# Reading a minibinder interface on a flavodoxin-like domain

The surface this binder covers is made mostly of loops, bordered by stretches of helix, and it mixes hydrophobic side chains with lysines and arginines. It belongs to a flavodoxin-like domain-containing protein from the Asgard group. Every structure here is computed, and each verdict on binding comes from those models, with nothing measured.

Target sequence: MKRALVLYHSLFGNTKTVAMSLARGIEELGIEVDCMSIGEVDINEIPKHDLIAIGSPTHMIRPSKEMKEFLNQLRNIELRGLFGFSFDTRNESRMNKRSLLVLENSAARSIEGMMKRLKMKIIKPRVSSIVHGREGPLDIGAEEKFHQIGREIGTILTN

The starting binder, a 64-residue helical miniprotein: MIYNPDMTQDELLEVAKGMNKEQRKELFKEIYKDEAEYMSEETIEDAFEVFNKLLEGLLKKKGY

The predicted pose of the binder on its target:
Amino acid sequence: MKRALVLYHSLFGNTKTVAMSLARGIEELGIEVDCMSIGEVDINEIPKHDLIAIGSPTHMIRPSKEMKEFLNQLRNIELRGLFGFSFDTRNESRMNKRSLLVLENSAARSIEGMMKRLKMKIIKPRVSSIVHGREGPLDIGAEEKFHQIGREIGTILTN
Amino acid sequence: MIYNPDMTQDELLEVAKGMNKEQRKELFKEIYKDEAEYMSEETIEDAFEVFNKLLEGLLKKKGY
């Protein structure tokens, strides 16, 4: 019986929304899914899952402060060999599509780096979702995109 | 104008190669100015340190 945990930090609801869409997609493949804020999770329950997905807003190129603190807590937890997936929400207004230094630096990149450091298996490459302005809304199609990613993850987990 | 959102990575590195750390911090804040206006200085500084380390690595690869 496969279990997935989708964890997020969200200030304005946008990251929570895509996290819930991701969880719904995974669940459609018959996988037991828990979806909750990093402030609600019991650290000792994390290793009891087969997949850990983690999402954060991007604050200038970094995870939120709360997510950075959470990632430091993960350093003391045995997560070797578990599947990992990272995602973020980020501002569109200054995206430079021609510079990887500007385009690729994100909260999801930081989270994925920690997962690799913890020897997790990255089940799919990290994904960013666009937020218009400071508070939203999410870019059109973001929920459907994350729902589909969730179904793809669920398919991998059920093989 | 020091920064243009249409710059390639090589163009951005060319602009940055002669900058000291304070100039690079101003470049960083210009790149992300829409976010910087509502972020604390602590958040900006933390993000800048990561950005600067990555930038230094890229400049070294180019021989700068």

Each variant adds edits to the current lead, the best binder so far, and is compared with it.

## 1. Y3F, Y32F and V50F

Do these edits help or harm binding?

Prediction: They help.

Binder Tyr3, in the N-terminal loop, only grazes target Arg94 and Asn96, whereas Phe3 rests against Arg94. Loop residue 32 sheds its hydroxyl and stays on target Met60 and Ile61. In helix 4, Phe50 keeps valine's contacts with target Ile61 and Arg62 and also reaches Asn105. Fuller packing may explain the gain, though no single edit can claim it. This variant becomes the current lead.

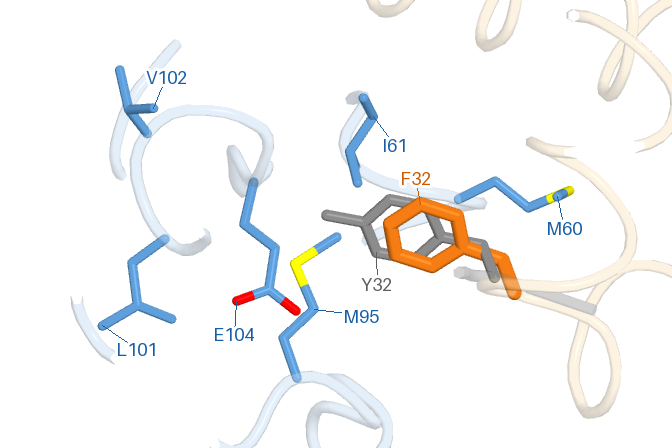
Y32F near target Met60 and Ile61, with the old side chain gray, the new one orange and target residues blue. Here and below, any dashes link polar atoms that lie close in one sampled model; the text goes by what most predictions agree on, which may be fewer bonds.

## 2. L12Y, F32N and D46E

Assume these edits are introduced. Is binding expected to drop?

Prediction: Yes, it drops.

Binder Asn32 hydrogen-bonds to target Arg94 but gives up Ile61. In helix 4, Glu46 keeps aspartate's salt bridge to target Lys68 and loses the one to Arg62. Position 12, in helix 1, makes no lasting contact as either leucine or tyrosine. The new polar contact apparently cannot offset the combined losses, and the current lead stands.

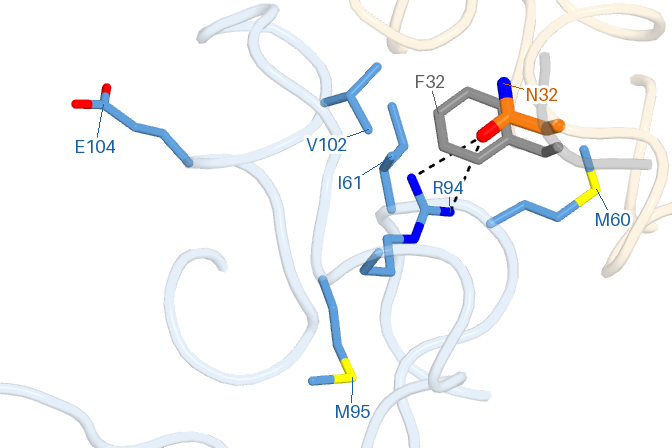
F32N with target Met60, Ile61 and Arg94.

## 3. I2K, A36P and Y38E

What do these edits do to affinity?

Prediction: They lower it sharply.

No reliable bound arrangement emerges, so only the old contacts offer clues. Binder Ile2 has no steady partner. In helix 3, Ala36 brushes target Met60, while Tyr38 hydrogen-bonds to target Asn91 and lies against Arg134. Proline could distort that helix, and glutamate lacks tyrosine's ring, but the blame cannot be divided.

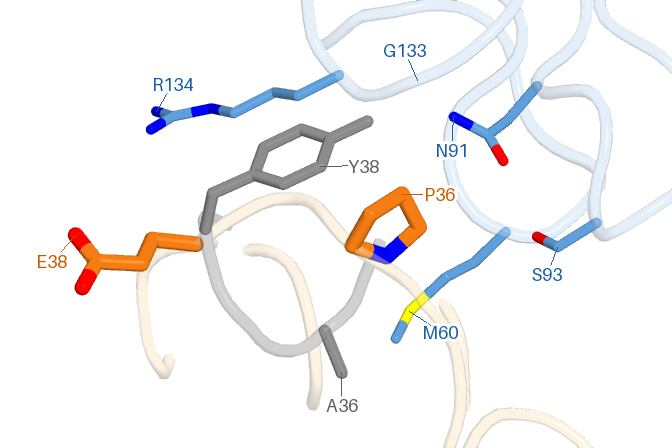
Y38E and A36P near target Met60, Asn91 and Arg134.

## 4. I44L

Does I44L help or harm binding?

Prediction: It harms.

This binder residue in helix 4 touches target Met60 before and after, so the contacts do not explain the decline. Leucine branches farther from the backbone than isoleucine and may fit the space less well.

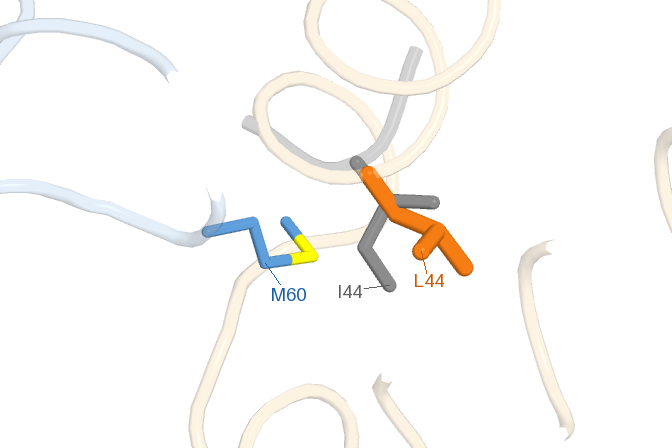
I44L beside target Met60.

## 5. D46L

Suppose D46L is made. Should binding weaken?

Prediction: Yes, by a large margin.

Binder Asp46 forms salt bridges with target Arg62 and Lys68. Leucine cannot pair with those charges, and the variant has no trustworthy docked position. Since this edit comes alone, it is good evidence that the site favors an acid over a hydrophobic group.

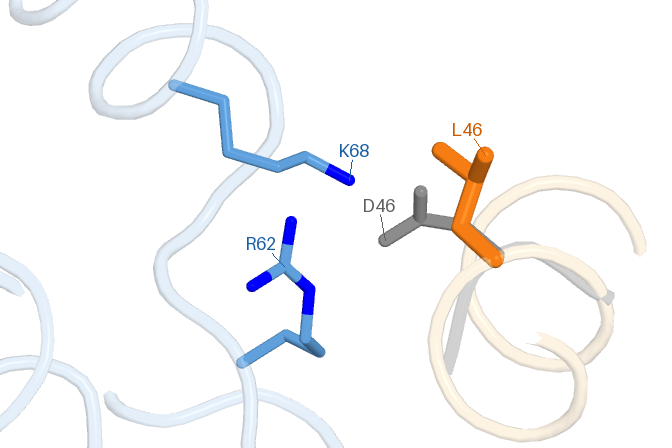
D46L, laid onto the earlier design's pose, with target Arg62 and Lys68.

## 6. Q9L, F28I and L54W

How do these edits affect affinity?

Prediction: They lower it.

In binder helix 1, residue 9 moves from target Ser99 to Leu100. In helix 2, Ile28 touches target Ile61 as well as Met60. Trp54, in helix 4, reaches target Leu100 and Leu101, where leucine has no stable contact. However, binder Ile44 leaves target Met60, and binder Glu30 loses its backbone hydrogen bond to target Arg94. The added hydrophobic contacts may come at the expense of the overall fit.

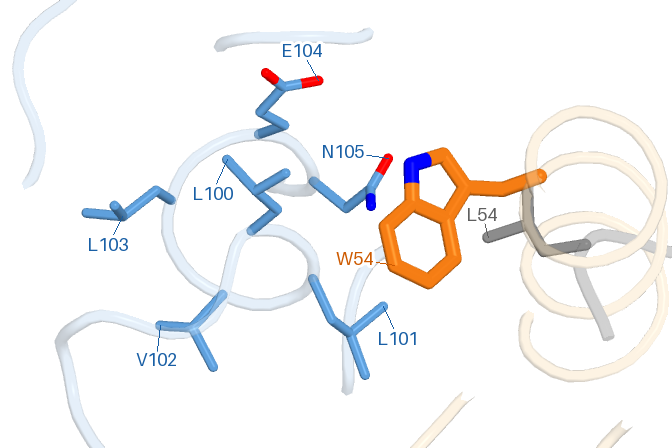
L54W beside target Leu100, Leu101 and Leu103.

## 7. E30Q, Y38N and F50E

Are these edits a help or a harm to binding?

Prediction: A serious harm.

The model cannot place this variant with confidence. Binder Glu30, in helix 2, bonds to target Arg94 through the backbone, which glutamine could also do. The other edits remove rings, one from beside target Arg134 and one from Ile61, Arg62 and Asn105. That lost packing is the likelier cause.

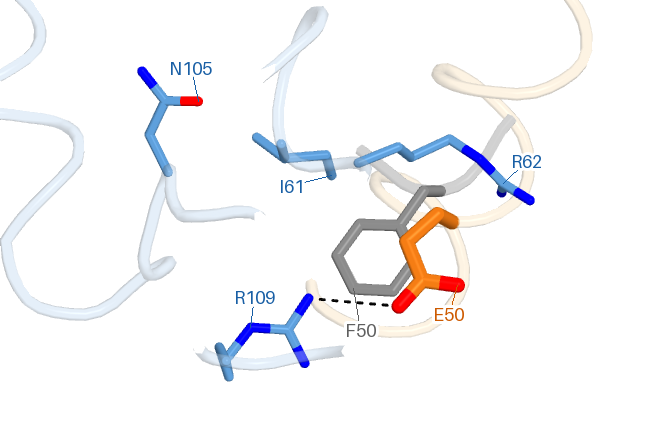
F50E among target Ile61, Arg62, Asn105 and Arg109.

## 8. Q9L, D34E and M39Q

Assume these edits go in. Is binding expected to fall?

Prediction: No, it rises.

Binder Gln9 touches only target Ser99, while Leu9 adds a backbone hydrogen bond there and nestles against Leu100 and Val102. In helix 3, residue 34 loses its faint contact with target Arg94. In the following loop, Gln39 keeps target His59 but lets go of Met60. Leucine suits its nonpolar neighbors and plausibly drives the gain, although Q9L also appears in the unsuccessful variant 6. These edits join the current lead.

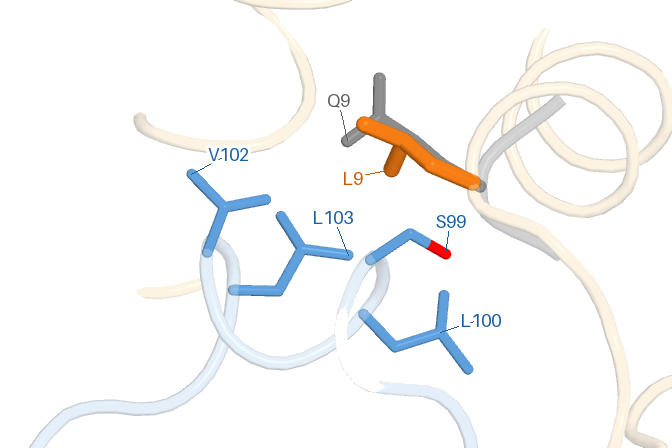
Q9L with target Ser99, Leu100, Val102 and Leu103.

## 9. M7K

What does M7K do to affinity?

Prediction: It lowers it.

Binder Met7, just before helix 1, skims target Lys97 and Leu100, while lysine holds no contact. The binder shifts, and its Phe3, Pro5 and Leu9 lose interactions with target Arg94, Asn96 and Ser99, respectively. Methionine may help position this whole segment despite touching the target so lightly.

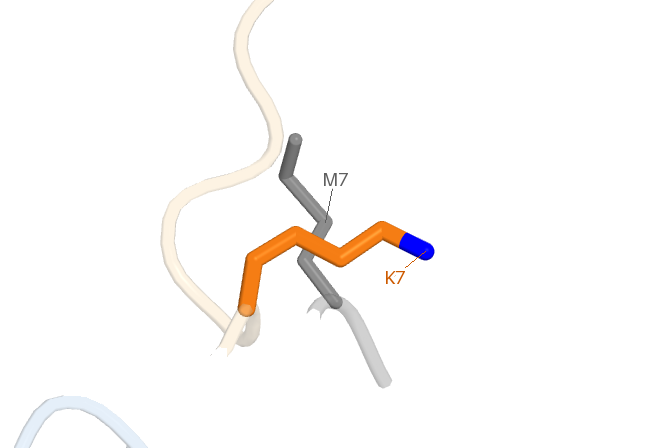
M7K, with no target residue close enough to be drawn.

## 10. F32Q

Does F32Q help or harm binding?

Prediction: It harms it greatly.

Binder Gln32 retains target Met60 but loses Ile61, just as asparagine does in variant 2. Binder Pro5 and Asp6 also lose their hydrogen bonds to target Asn96. A ring on this hydrophobic patch seems to steady the wider interface in a way a polar amide cannot.

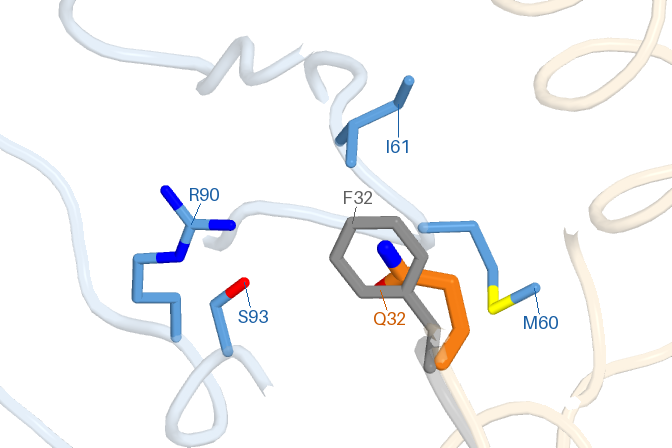
F32Q near target Met60 and Ile61.

## 11. F50T

Suppose F50T is introduced. Does binding drop?

Prediction: Yes, it drops.

Binder Thr50 still touches target Ile61 and Arg62 but here falls short of Asn105, resembling the starting valine. A broad ring probably covers this surface better than a small branched side chain, which suggests that V50F contributes to the gain in variant 1.

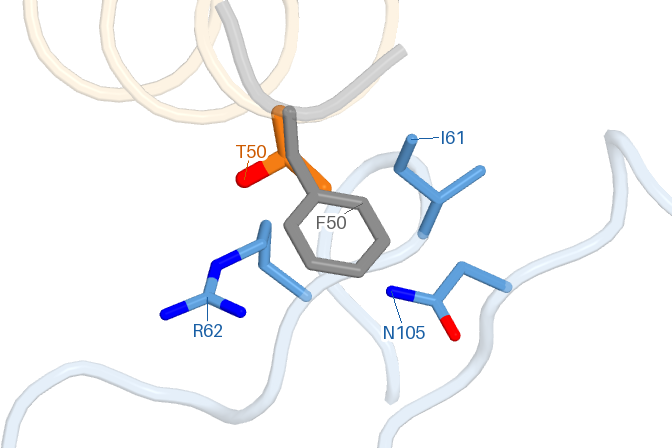
F50T with target Ile61, Arg62 and Asn105.

## 12. E42K

What effect does E42K have on affinity?

Prediction: It lowers it.

Binder Glu42, early in helix 4, sits just within reach of target Lys65. Lysine loses that contact, plausibly through repulsion. The binder's N-terminal segment also loses hydrogen bonds to target Asn96 and Ser99, which the local change does not readily explain.

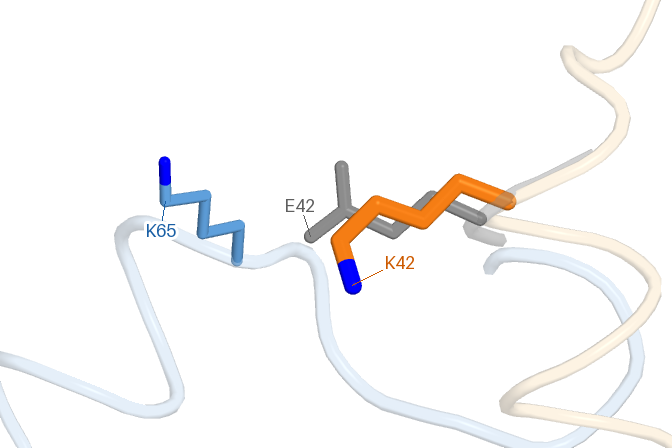
E42K near target Lys65.

## 13. A47G

Does A47G help or harm binding?

Prediction: It helps greatly.

Binder Ala47, in helix 4, presses on target Met60, whereas glycine only brushes Met60, Ile61 and Arg62. Binder Thr43 now reaches target Met60 and binder Phe32 reaches target Glu104, although binder Phe50 loses target Ile61. Glycine usually destabilizes a helix, but removing the methyl group may let this one settle closer to the target loop. The variant becomes the current lead.

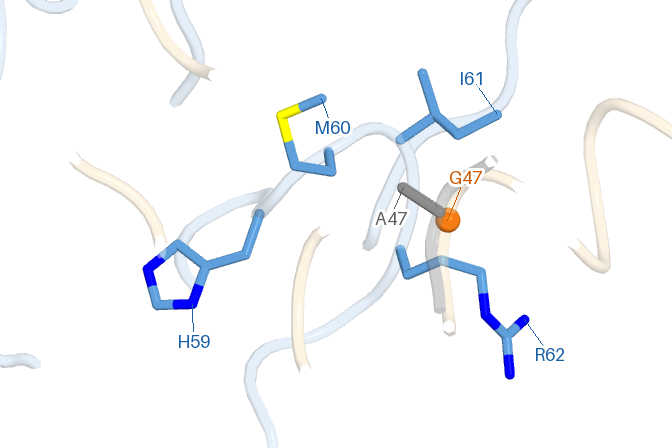
A47G facing target His59, Met60, Ile61 and Arg62.

## 14. A36N, T43W and L54W

Assume these edits are made. Is binding expected to weaken?

Prediction: Yes, severely.

In the current lead, binder Ala36 meets target Met60, Thr43 meets His59 and Met60, and Leu54 meets Leu103. Every replacement is larger, and no dependable complex results. Crowding is a reasonable guess, though it cannot be pinned on one edit.

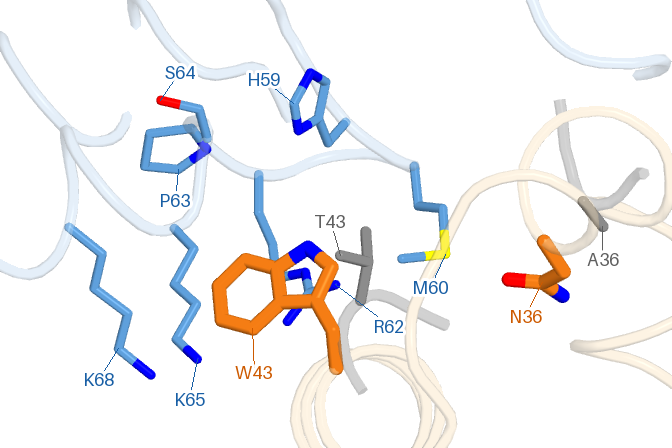
T43W and A36N around target His59, Met60 and Arg62.

## 15. Y38K

What does Y38K do to affinity?

Prediction: It lowers it.

Binder Lys38 lacks tyrosine's hydrogen bond to target Asn91 and scarcely reaches Arg134. A flat ring can lie along an arginine side chain, whereas lysine brings a like charge, so both shape and charge may count against it.

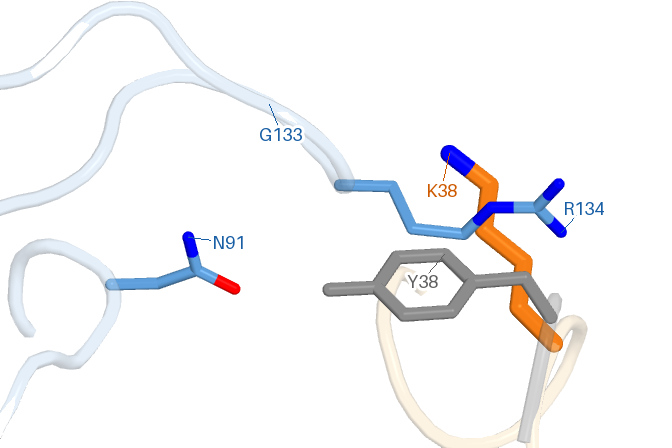
Y38K near target Asn91, Gly133 and Arg134.

## 16. P5S

Is P5S helpful or harmful to binding?

Prediction: Harmful.

Binder Pro5 makes a backbone-to-backbone hydrogen bond with target Asn96. Serine still bonds to that residue, but the backbone pairing goes. Some contacts appear elsewhere, while binder Ile31 loses its backbone bond to target Arg94 and binder Glu42 its salt bridge to target Lys65. Proline's rigidity may hold the N-terminal loop in a useful shape.

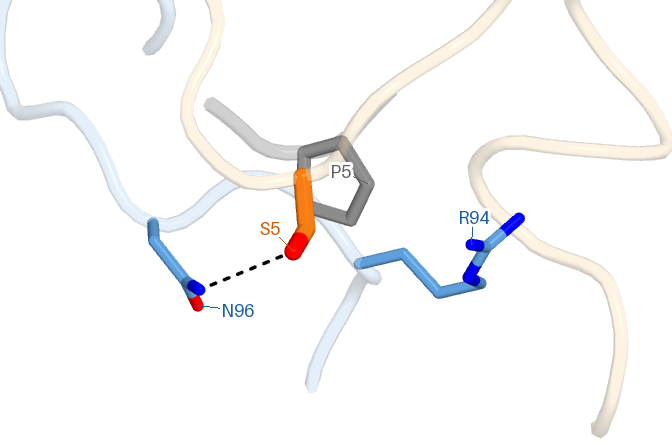
P5S beside target Arg94 and Asn96.

## 17. F3L, E35Q and Q39H

Suppose these edits are introduced. Should binding decline?

Prediction: Yes, it declines.

Binder Leu3 touches target Met95 in place of Arg94. In helix 3, Gln35 keeps glutamate's hydrogen bond to the target Met60 backbone but trades His59 for Asn91. His39 matches glutamine's contacts, now target His59 and Met60. Bonds to target Ser99, Arg94 and Lys65 vanish elsewhere, so several small disturbances may add up.

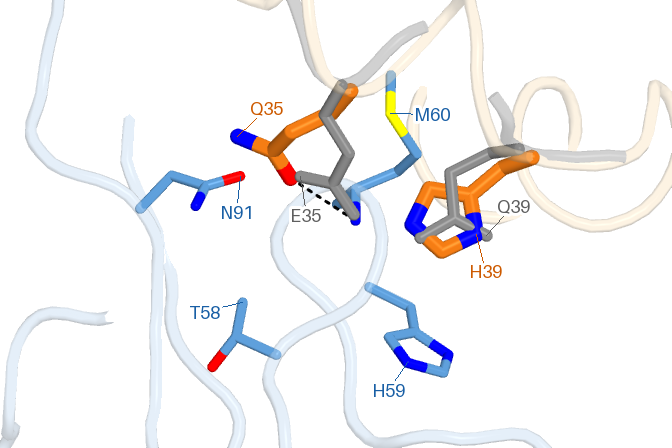
E35Q and Q39H near target His59, Met60 and Asn91.

## 18. M7G, L9F and F50T

How do these edits change affinity?

Prediction: They lower it sharply.

Binder Leu9 fits among target Ser99, Leu100, Val102 and Leu103. Phe9 keeps only Val102 and loses the backbone bond to Ser99, suggesting a poor shape match. Binder Gly7 merely grazes target Ser99. Binder Thr50 does reach target Asn105 here, so its weakness in variant 11 may concern bulk more than that particular contact. The edits' separate effects are unresolved.

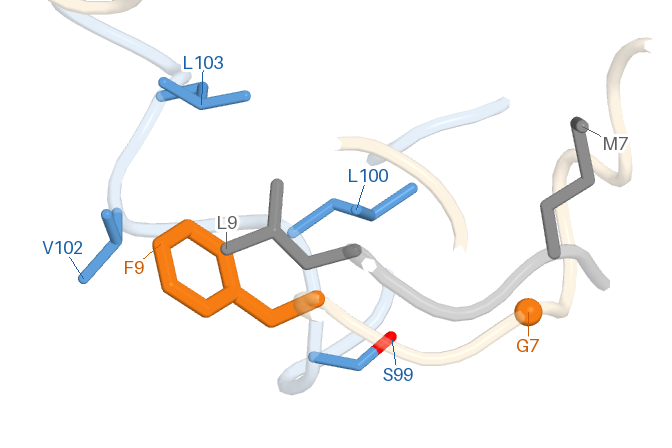
L9F and M7G with target Ser99, Leu100, Val102 and Leu103.

## 19. Y38N

Does Y38N help or harm binding?

Prediction: It harms.

Binder Asn38 still touches target Arg134 but loses the hydrogen bond to Asn91. As with lysine, being polar seems insufficient, and tyrosine's reach and ring probably let it serve both partners. The current lead stands.

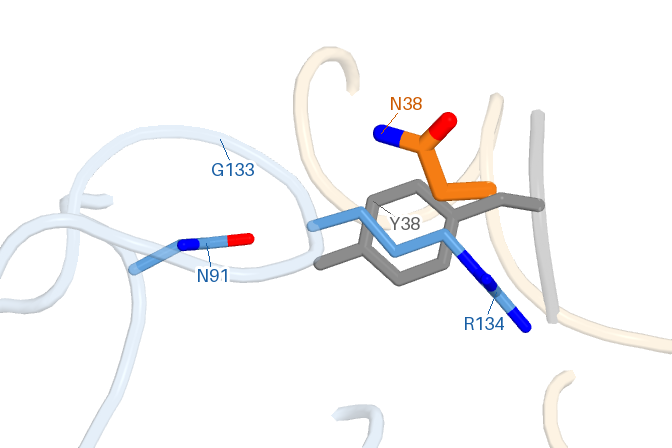
Y38N near target Asn91 and Arg134.

## What this target wants

The best design is variant 13, which carries Y3F, Q9L, Y32F, D34E, M39Q, A47G and V50F. It has a confidently modelled interface and is predicted to bind far better than the start.

Final sequence: MIFNPDMTLDELLEVAKGMNKEQRKELFKEIFKEEAEYQSEETIEDGFEFFNKLLEGLLKKKGY

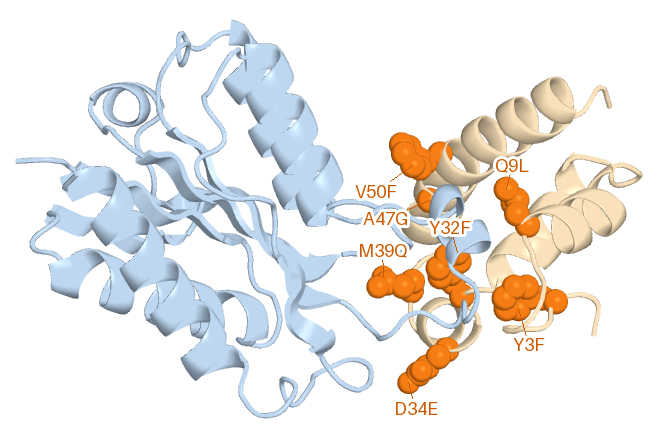
The final complex, with the target pale blue, the binder pale orange and side chains that differ from the start as orange spheres.

The predictions favor a close fit around target Met60 and Ile61. Binder Phe28, Phe32, Ala36, Thr43 and Ile44 gather there, and Glu35 hydrogen-bonds to the target backbone. The clearest preferences are a ring at binder position 32, isoleucine over leucine at 44 and glycine over alanine at 47.

Around that center, they favor acids facing the target's positive charges: binder Asp46 toward Arg62 and Lys68, and Glu42 toward Lys65. Binder Phe50 suits target Arg62 and Asn105, and binder Tyr38 spans target Asn91 and Arg134. Binder Pro5 and Met7 appear to position the N-terminal segment, where Leu9 meets the target helix from Ser99 to Leu103, though leucine's benefit is never tested alone.

The models disfavor polar amides at binder position 32, threonine at 50, leucine at 46, asparagine at 38 and lysine at 7, 38 or 42. Bulky replacements at 9, 43 and 54 also warrant caution, although they appear only alongside other edits.